Scientist: The site centres on a glutamine in a helix near the target's C-terminus, with hydrogen-bond partners on several sides. The target is the Trp operon repressor from Fastidiosibacteraceae: MIMESNWKSLVKLLQQTNDETEMTKLLDFLFTLEEKHQISNRYALAELMILGEKPQREIAKNLGVSISTVTRCSNALKVLPDEIKQKFIQPQSQKS

The starting binder is a nanobody, numbered sequentially rather than by an antibody scheme: EVQLVESGGGLVQAGGSLRLSCVASGITDGLYGMAWYRQPPGNERDWVATILRYLTLYADSVKGRFTVSRDNAKNTLYLQMNSLEPEDTATYYCWDYRRKIWGQGTLVTVSS

Folding the sequences together gives this model.
Amino acid sequence: MIMESNWKSLVKLLQQTNDETEMTKLLDFLFTLEEKHQISNRYALAELMILGEKPQREIAKNLGVSISTVTRCSNALKVLPDEIKQKFIQPQSQKS
Amino acid sequence: EVQLVESGGGLVQAGGSLRLSCVASGITDGLYGMAWYRQPPGNERDWVATILRYLTLYADSVKGRFTVSRDNAKNTLYLQMNSLEPEDTATYYCWDYRRKIWGQGTLVTVSS
Repeated sequence: MIMESNWKSLVKLLQQTNDETEMTKLLDFLFTLEEKHQISNRYALAELMILGEKPQREIAKNLGVSISTVTRCSNALKVLPDEIKQKFIQPQSQKS
Repeated sequence: EVQLVESGGGLVQAGGSLRLSCVASGITDGLYGMAWYRQPPGNERDWVATILRYLTLYADSVKGRFTVSRDNAKNTLYLQMNSLEPEDTATYYCWDYRRKIWGQGTLVTVSS
């Protein structure tokens, strides 16, 4: 038996949270400082790898992560749906 | 000064095809990351397709029907749109990720 029901409930809670301040307070509760740093680095790594403007060695150096970490992220990105990849690089403002 | 100018929009019947162009003037270092977005009448701007140095991404709604490409010699981004549906009616915009600029758009109307 796995903890999948708790995970699904967490995803629903996050999905229902629309305010940035409330989301920040929620994430601050859910994650330790170290966990927030790790997730933030994973986000930054994914964005830079999807954009593809810098060599992977430069990305690893700038973020202070190992090449093996970059390789694991690269492999994980291969199976990510296109619409999810796009979310990492979407424009900050979409004002028309 | 850098500008993006879209063209190729127009009126087309459902099932038809159009090819949009986005010419990037004033760019001297090549097109690295570009995207197409569209804004249906009265709605928000939606992502359509992205072309990066080593990766091409498509929204599920256009996958298999639309193809994005680029010609760096002409500083031009293309969107080939096949099997058009009325739901594809929108103003289409190109976006440059590096310079964070939008074009002014080209209107595509698909009649049933």

What holds them together?

Colleague: These structures and binding changes are all computed, with no measurement to confirm them. That glutamine, target Q86, hydrogen-bonds to binder Y37, W47, T50 and Y97. Binder L52 rests against target I50 and L51, while the binder's W95 and W102 cover target P91.

Scientist: What does mutating the binder from L to N at position 57 do?

Colleague: It ranks far worse than the start. Binder L57, in CDR2, lies against target D82 and K85. The variant has no reliable pose, but a short polar amide may cover their side-chain carbons poorly.

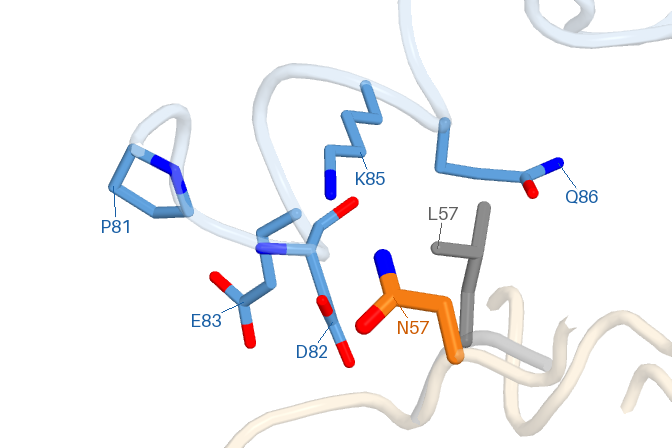
L to N at position 57, overlaid on the earlier pose near D82 and K85, with the old side chain gray, the new one orange and target residues blue. Here and below, any dashes link polar atoms that lie close in one sampled model; the description keeps to bonds found in a majority of the models.

Scientist: And L to W at position 57, Y to M at 97 and R to Y at 98?

Colleague: Predicted affinity falls sharply. In CDR3, methionine cannot replace binder Y97's hydrogen bond to target Q86, and tryptophan may crowd the leucine's place. Binder R98 only grazed target E53. With the pose uncertain, the causes remain guesses.

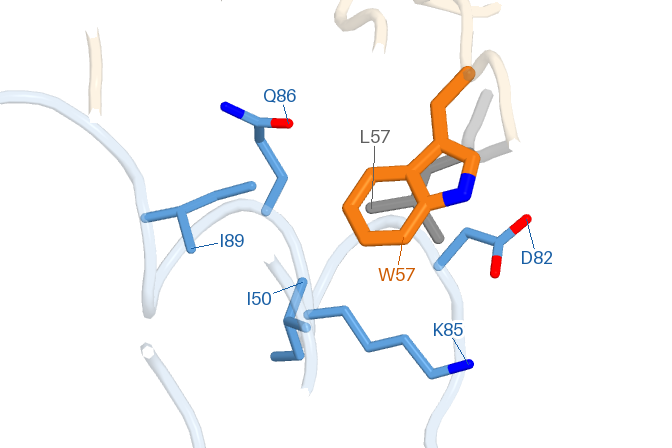
L to W at position 57, with target D82, K85 and Q86.

Scientist: What about L to F at position 52, L to K at 57 and Y to H at 97?

Colleague: That variant ranks far worse too. It has no dependable pose, and it alters the binder's contacts with target I50 and L51, D82 and K85, and Q86 and I89 all at once, so no single mutation can be blamed.

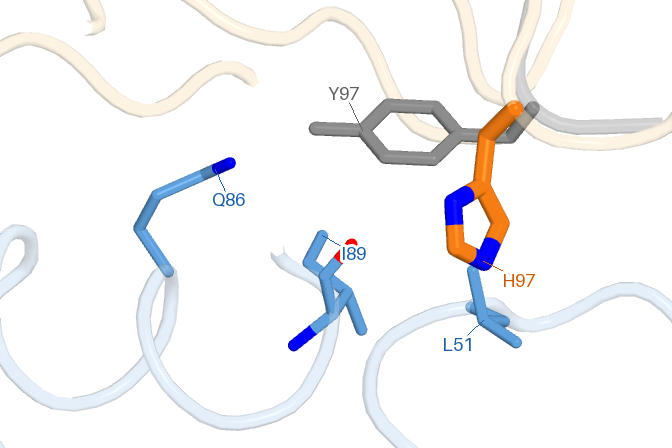
Y to H at position 97, overlaid on the earlier pose near target L51, Q86 and I89.

Scientist: How does L to H at position 57 fare alone?

Colleague: It is predicted to destabilize the complex. The geometry is unresolved, though a flat, polar ring may fit target D82 and K85 less well than branched leucine.

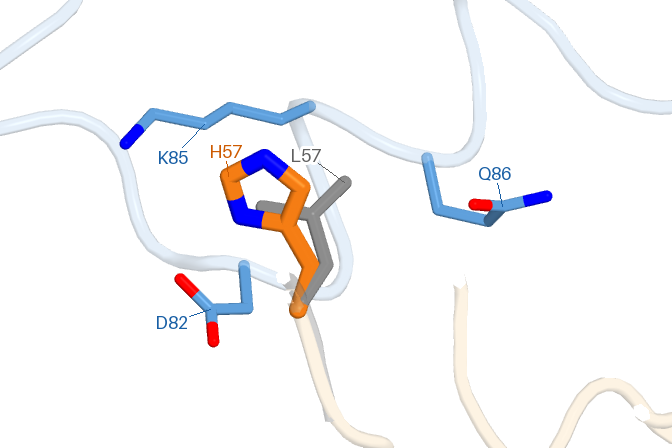
L to H at position 57, overlaid on the earlier pose near target D82, K85 and Q86.

Scientist: Suppose CDR3 takes W to S at position 95, Y to K at 97 and R to K at 98.

Colleague: Predicted affinity drops steeply. No clear pose emerges, but the binder gives up aromatic rings that met target P91 and I89. Proline stacks well against tryptophan, and serine offers little surface in exchange.

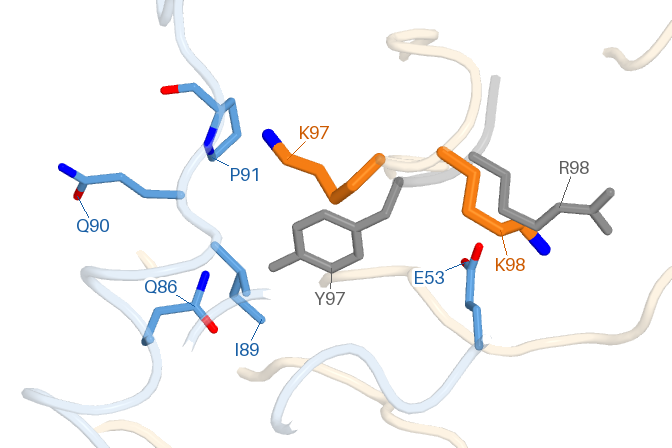
Y to K at position 97 and R to K at 98, overlaid on the earlier pose near target E53, Q86 and I89.

Scientist: Take Y to F at position 32, T to R at 50 and L to F at 57.

Colleague: The result ranks far worse, without a trustworthy pose. Binder Y32, in CDR1, only brushed target E53. Binder T50 hydrogen-bonded to target Q86, and arginine may be too long for that space.

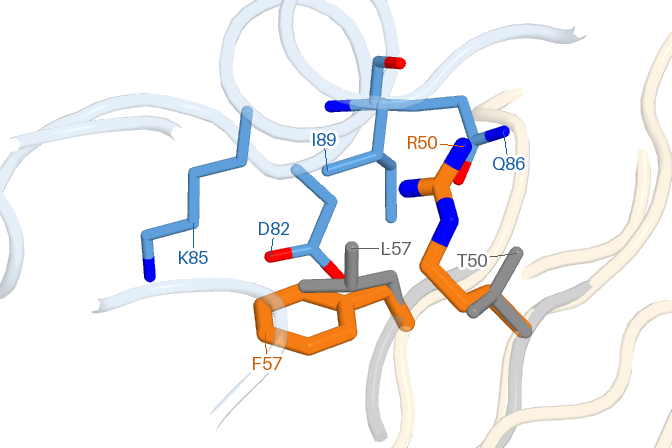
L to F at position 57 and T to R at 50, overlaid on the earlier pose near target D82, K85 and Q86.

Scientist: And Y to I at position 32, T to S at 50 and L to R at 57?

Colleague: They are predicted to destabilize the complex greatly. Serine keeps a hydroxyl for target Q86, but arginine would bring positive charge near target K85. The pose is too uncertain to show whether either matters.

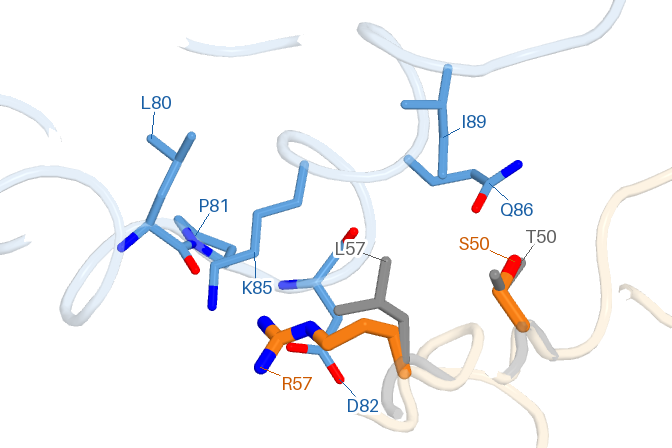
L to R at position 57 and T to S at 50, overlaid on the earlier pose near target D82, K85 and Q86.

Scientist: What comes of L to Y at position 55, L to K at 57 and W to F at 95?

Colleague: A large fall in predicted affinity. Binder L55 only skimmed target I50 and K85. Lysine might repel K85 and phenylalanine might cover less of target P91, though the model settles on no arrangement.

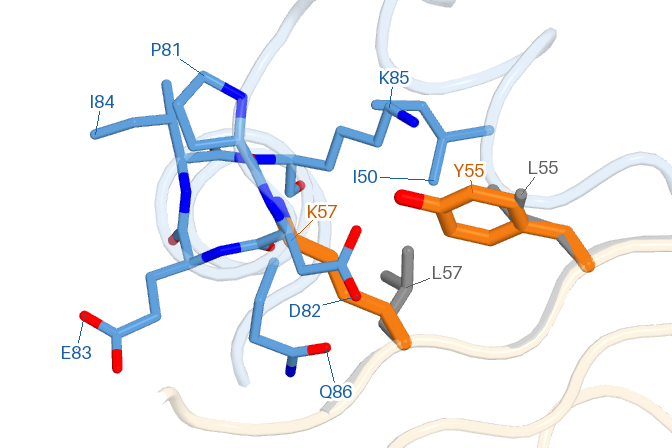
L to K at position 57 and L to Y at 55, overlaid on the earlier pose near target I50, D82 and K85.

Scientist: How about just L to F at position 57?

Colleague: It ranks worse. The pose is unreliable, but since phenylalanine is also hydrophobic, I infer that leucine's shape matters beside target D82 and K85.

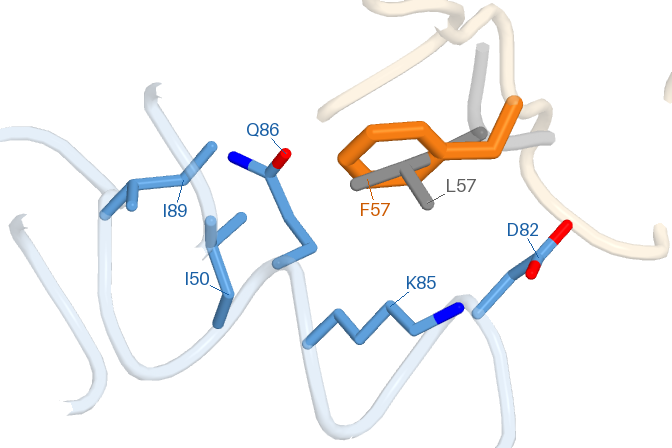
L to F at position 57, with target D82, K85 and Q86.

Scientist: What about G to P at position 33, L to Q at 55 and R to H at 98?

Colleague: This ranks better and becomes the running best. Binder P33 leans on target E53, where glycine had no lasting contact, and binder Q55 hydrogen-bonds to target K85. Binder H98, like the arginine, only brushes E53. The new contacts may outweigh the loss of hydrogen bonds from binder W47, T50 and Y97 to target Q86, but the credit can't be divided.

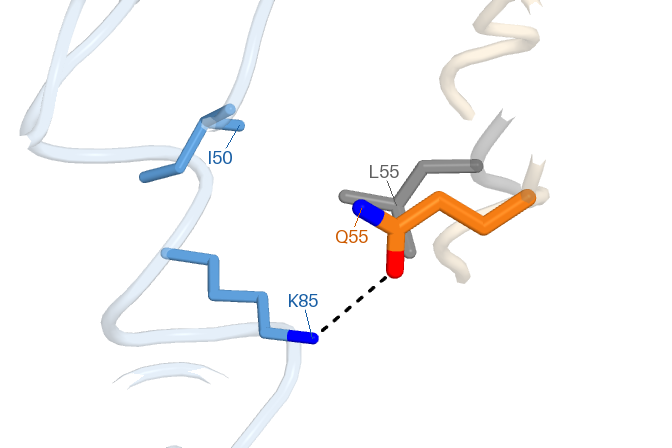
L to Q at position 55, with target I50 and K85.

Scientist: From there, P to W at position 33, L to N at 52 and Y to R at 97?

Colleague: Predicted affinity falls far below the running best, and the pose becomes uncertain. Binder L52 and Y97 lay against the hydrophobic patch of target I50, L51 and I89. Asparagine seems a poor match there, and tryptophan may not fit where proline did, but the effects are entangled.

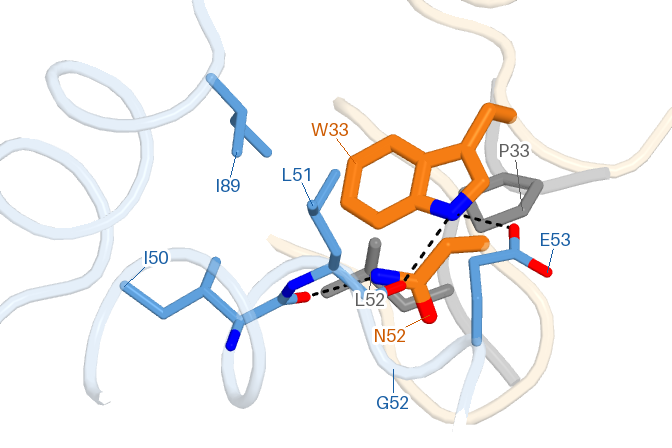
P to W at position 33 and L to N at 52, with target I50, L51 and E53.

Scientist: And P to A at position 33, Q to L at 55 and T to L at 56?

Colleague: That ranks worse. Binder A33 only grazes target L51 and E53, and binder L55 loses the hydrogen bond to target K85. Binder residue 56 skims target D82 either way. This suggests the proline, the glutamine or both were helping.

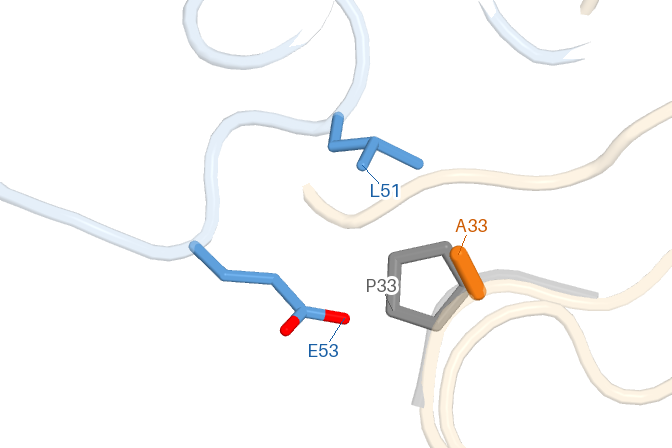
P to A at position 33, with target L51 and E53.

Scientist: What does K to N at position 100 do?

Colleague: It is predicted to stabilize the complex, giving a new running best. The lysine, in CDR3, had no steady contact, and the asparagine just reaches target P91 and Q92. Binder W47 and T50 regain their hydrogen bonds to target Q86, and binder Y54 meets target G52, while binder P33 slips off target E53. The benefit may therefore be indirect.

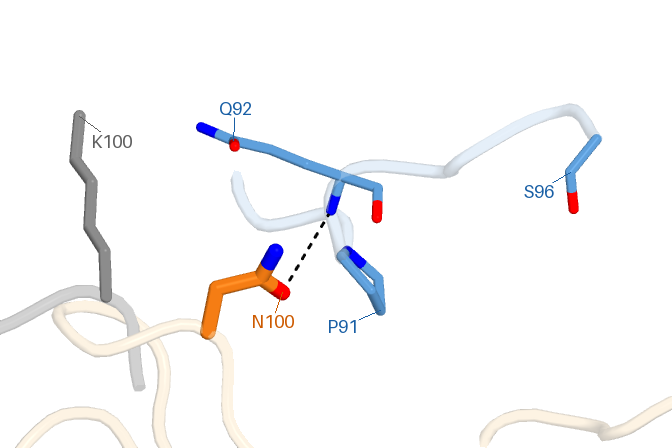
K to N at position 100, with target P91, Q92 and S96.

Scientist: And N to R at position 100?

Colleague: Predicted affinity falls. Arginine finds no stable partner. Binder P33 returns to target E53, but binder L52, Y54 and W95 lose contact with target I89, G52 and Q90 respectively. Both lysine and arginine trail asparagine, so a long, positive side chain seems unhelpful here.

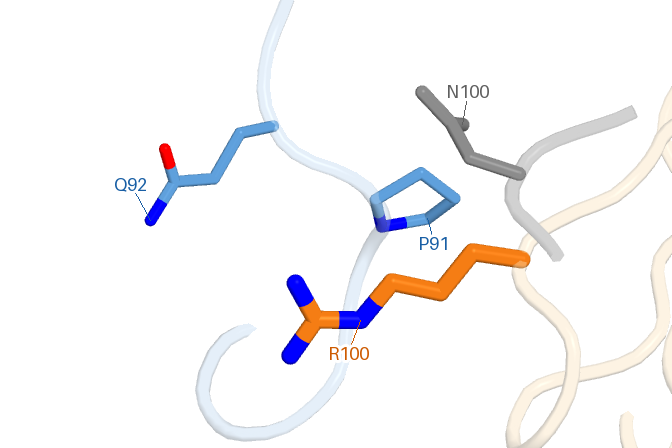
N to R at position 100, with target P91 and Q92.

Scientist: Consider L to I at position 31, R to K at 53 and Y to R at 97.

Colleague: The variant ranks better and is carried forward as the running best. Binder R97 keeps tyrosine's contacts with target L51 and I89, adding a salt bridge to target E47 and a hydrogen bond to I89's backbone. Binder residue 31 stays clear of the target and 53 still only grazes it, while binder Y54 and H98 loosen from target G52 and E53. Arginine is the likeliest contributor, though it isn't isolated and didn't rescue the earlier variant containing it.

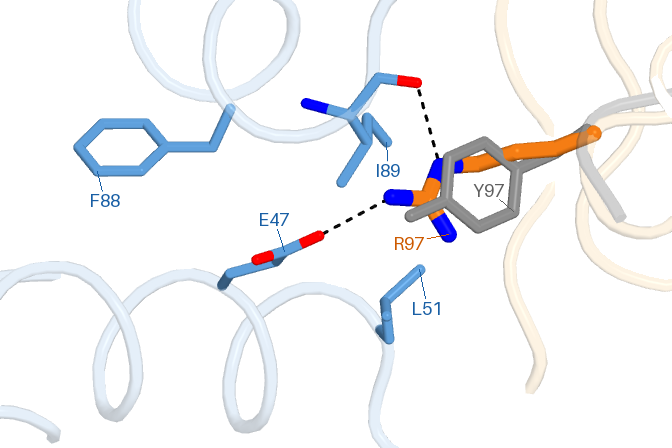
Y to R at position 97, with target E47, L51 and I89.

Scientist: What about L to M at position 52, R to N at 97 and N to Q at 100?

Colleague: Those rank far worse. Binder M52 keeps target I50 and I89 but loses L51. Binder N97 lacks the salt bridge and backbone bond, and hardly reaches L51 or I89. Binder Q100 gains a hydrogen bond to target Q92's backbone, and binder Y32 meets target E53, apparently without making up the loss.

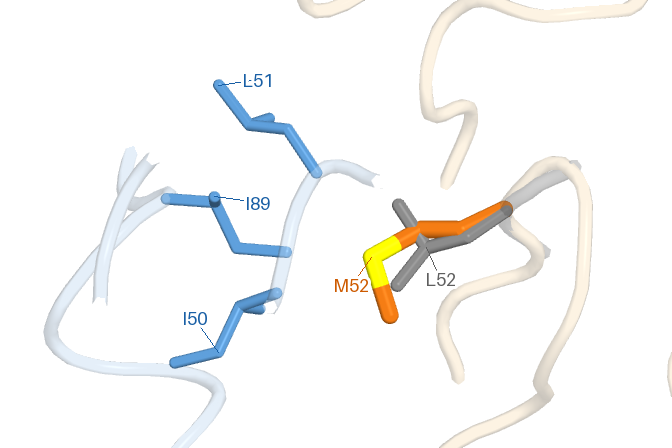
L to M at position 52, with target I50, L51 and I89.

Scientist: And L to K at position 57 by itself?

Colleague: Predicted affinity falls sharply. The lysine still lies along target D82 and K85, but its charge sits close to K85's. Binder L52 also loses target I50 and I89, and binder Q55 loses a hydrogen bond to I50's backbone. Repulsion may unsettle CDR2, although neutral replacements also fared poorly, so charge is probably only part of it.

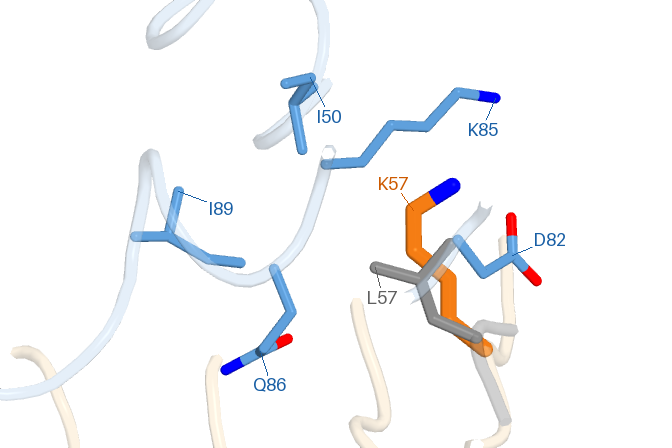
L to K at position 57, with target I50, D82 and K85.

Scientist: How about T to Q at position 50, Y to N at 58 and R to W at 97?

Colleague: They are predicted to destabilize the complex. Binder Q50 trades the hydrogen bond to target Q86 for contact with I89, and binder W47 loses its Q86 bond too. Binder W97 retains only target L51, which binder P33 no longer touches. Binder N58 keeps the backbone hydrogen bond to target D82, so the lost polar contacts at Q86, E47 and I89 seem the likelier cause.

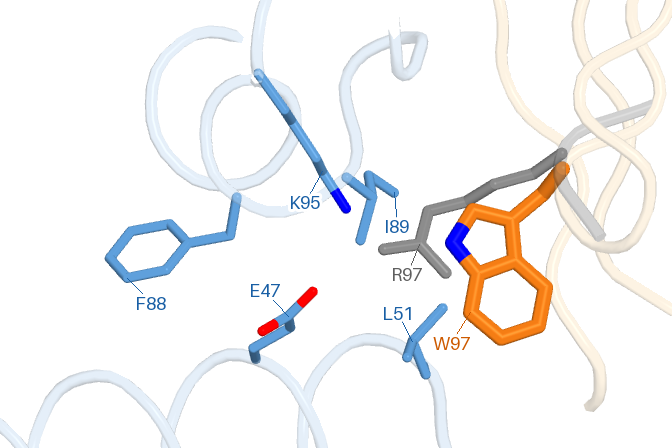
R to W at position 97, with target E47, L51 and I89.

Scientist: And Y to S at position 54?

Colleague: It ranks about the same, so the running best stands. Binder Y54 only brushed target G52, and serine brushes L51 and G52. The ring seems to add little.

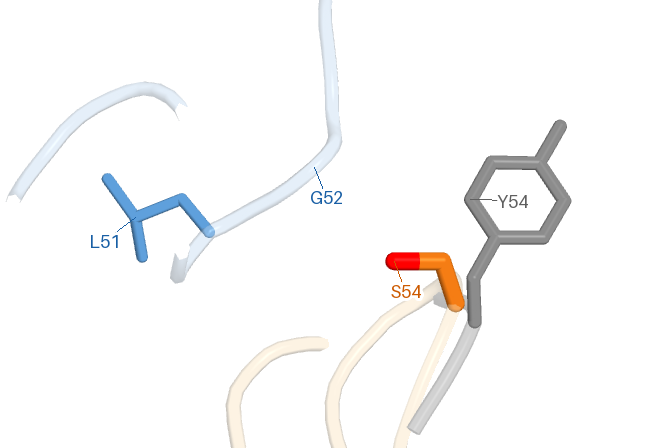
Y to S at position 54, with target L51 and G52.

Scientist: Which design is best overall?

Colleague: The one carrying I31, P33, K53, Q55, R97, H98 and N100. It ranks far better than the start, with moderate confidence in its predicted interface: EVQLVESGGGLVQAGGSLRLSCVASGITDGIYPMAWYRQPPGNERDWVATILKYQTLYADSVKGRFTVSRDNAKNTLYLQMNSLEPEDTATYYCWDRHRNIWGQGTLVTVSS

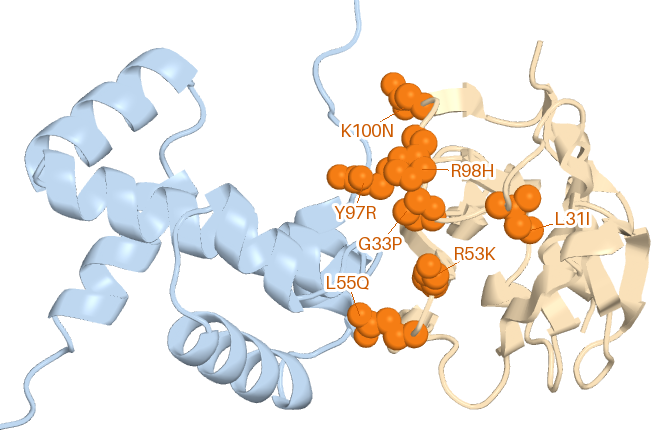
The final complex, with the target pale blue, the binder pale orange and side chains that differ from the start as orange spheres.

Scientist: So what does this target want from a binder?

Colleague: The predictions favor leucine at binder position 57, against target D82 and K85, and hydrophobic cover for target I50, L51 and I89, supplied by binder L52 with P33 beside L51. Target Q86 takes hydrogen bonds from binder Y37, W47 and T50, and target P91 takes the rings of binder Y37, W95 and W102. Binder K63 pairs with target D82.

The favored designs also use side chains that reach polar partners: binder R97, lying across the hydrophobic patch to target E47, Q55 at target K85 and I50's backbone, and H98, which finally hydrogen-bonds to target E53. These arrived alongside other mutations, so their individual worth is less certain.

On the binder, position 54 tolerates a small residue and position 100 prefers asparagine to lysine or arginine. The predictions argue against polar, aromatic or positive replacements at 57 and, more tentatively, against stripping the hydrophobic cover at 52 and 95 or giving up arginine's reach at 97.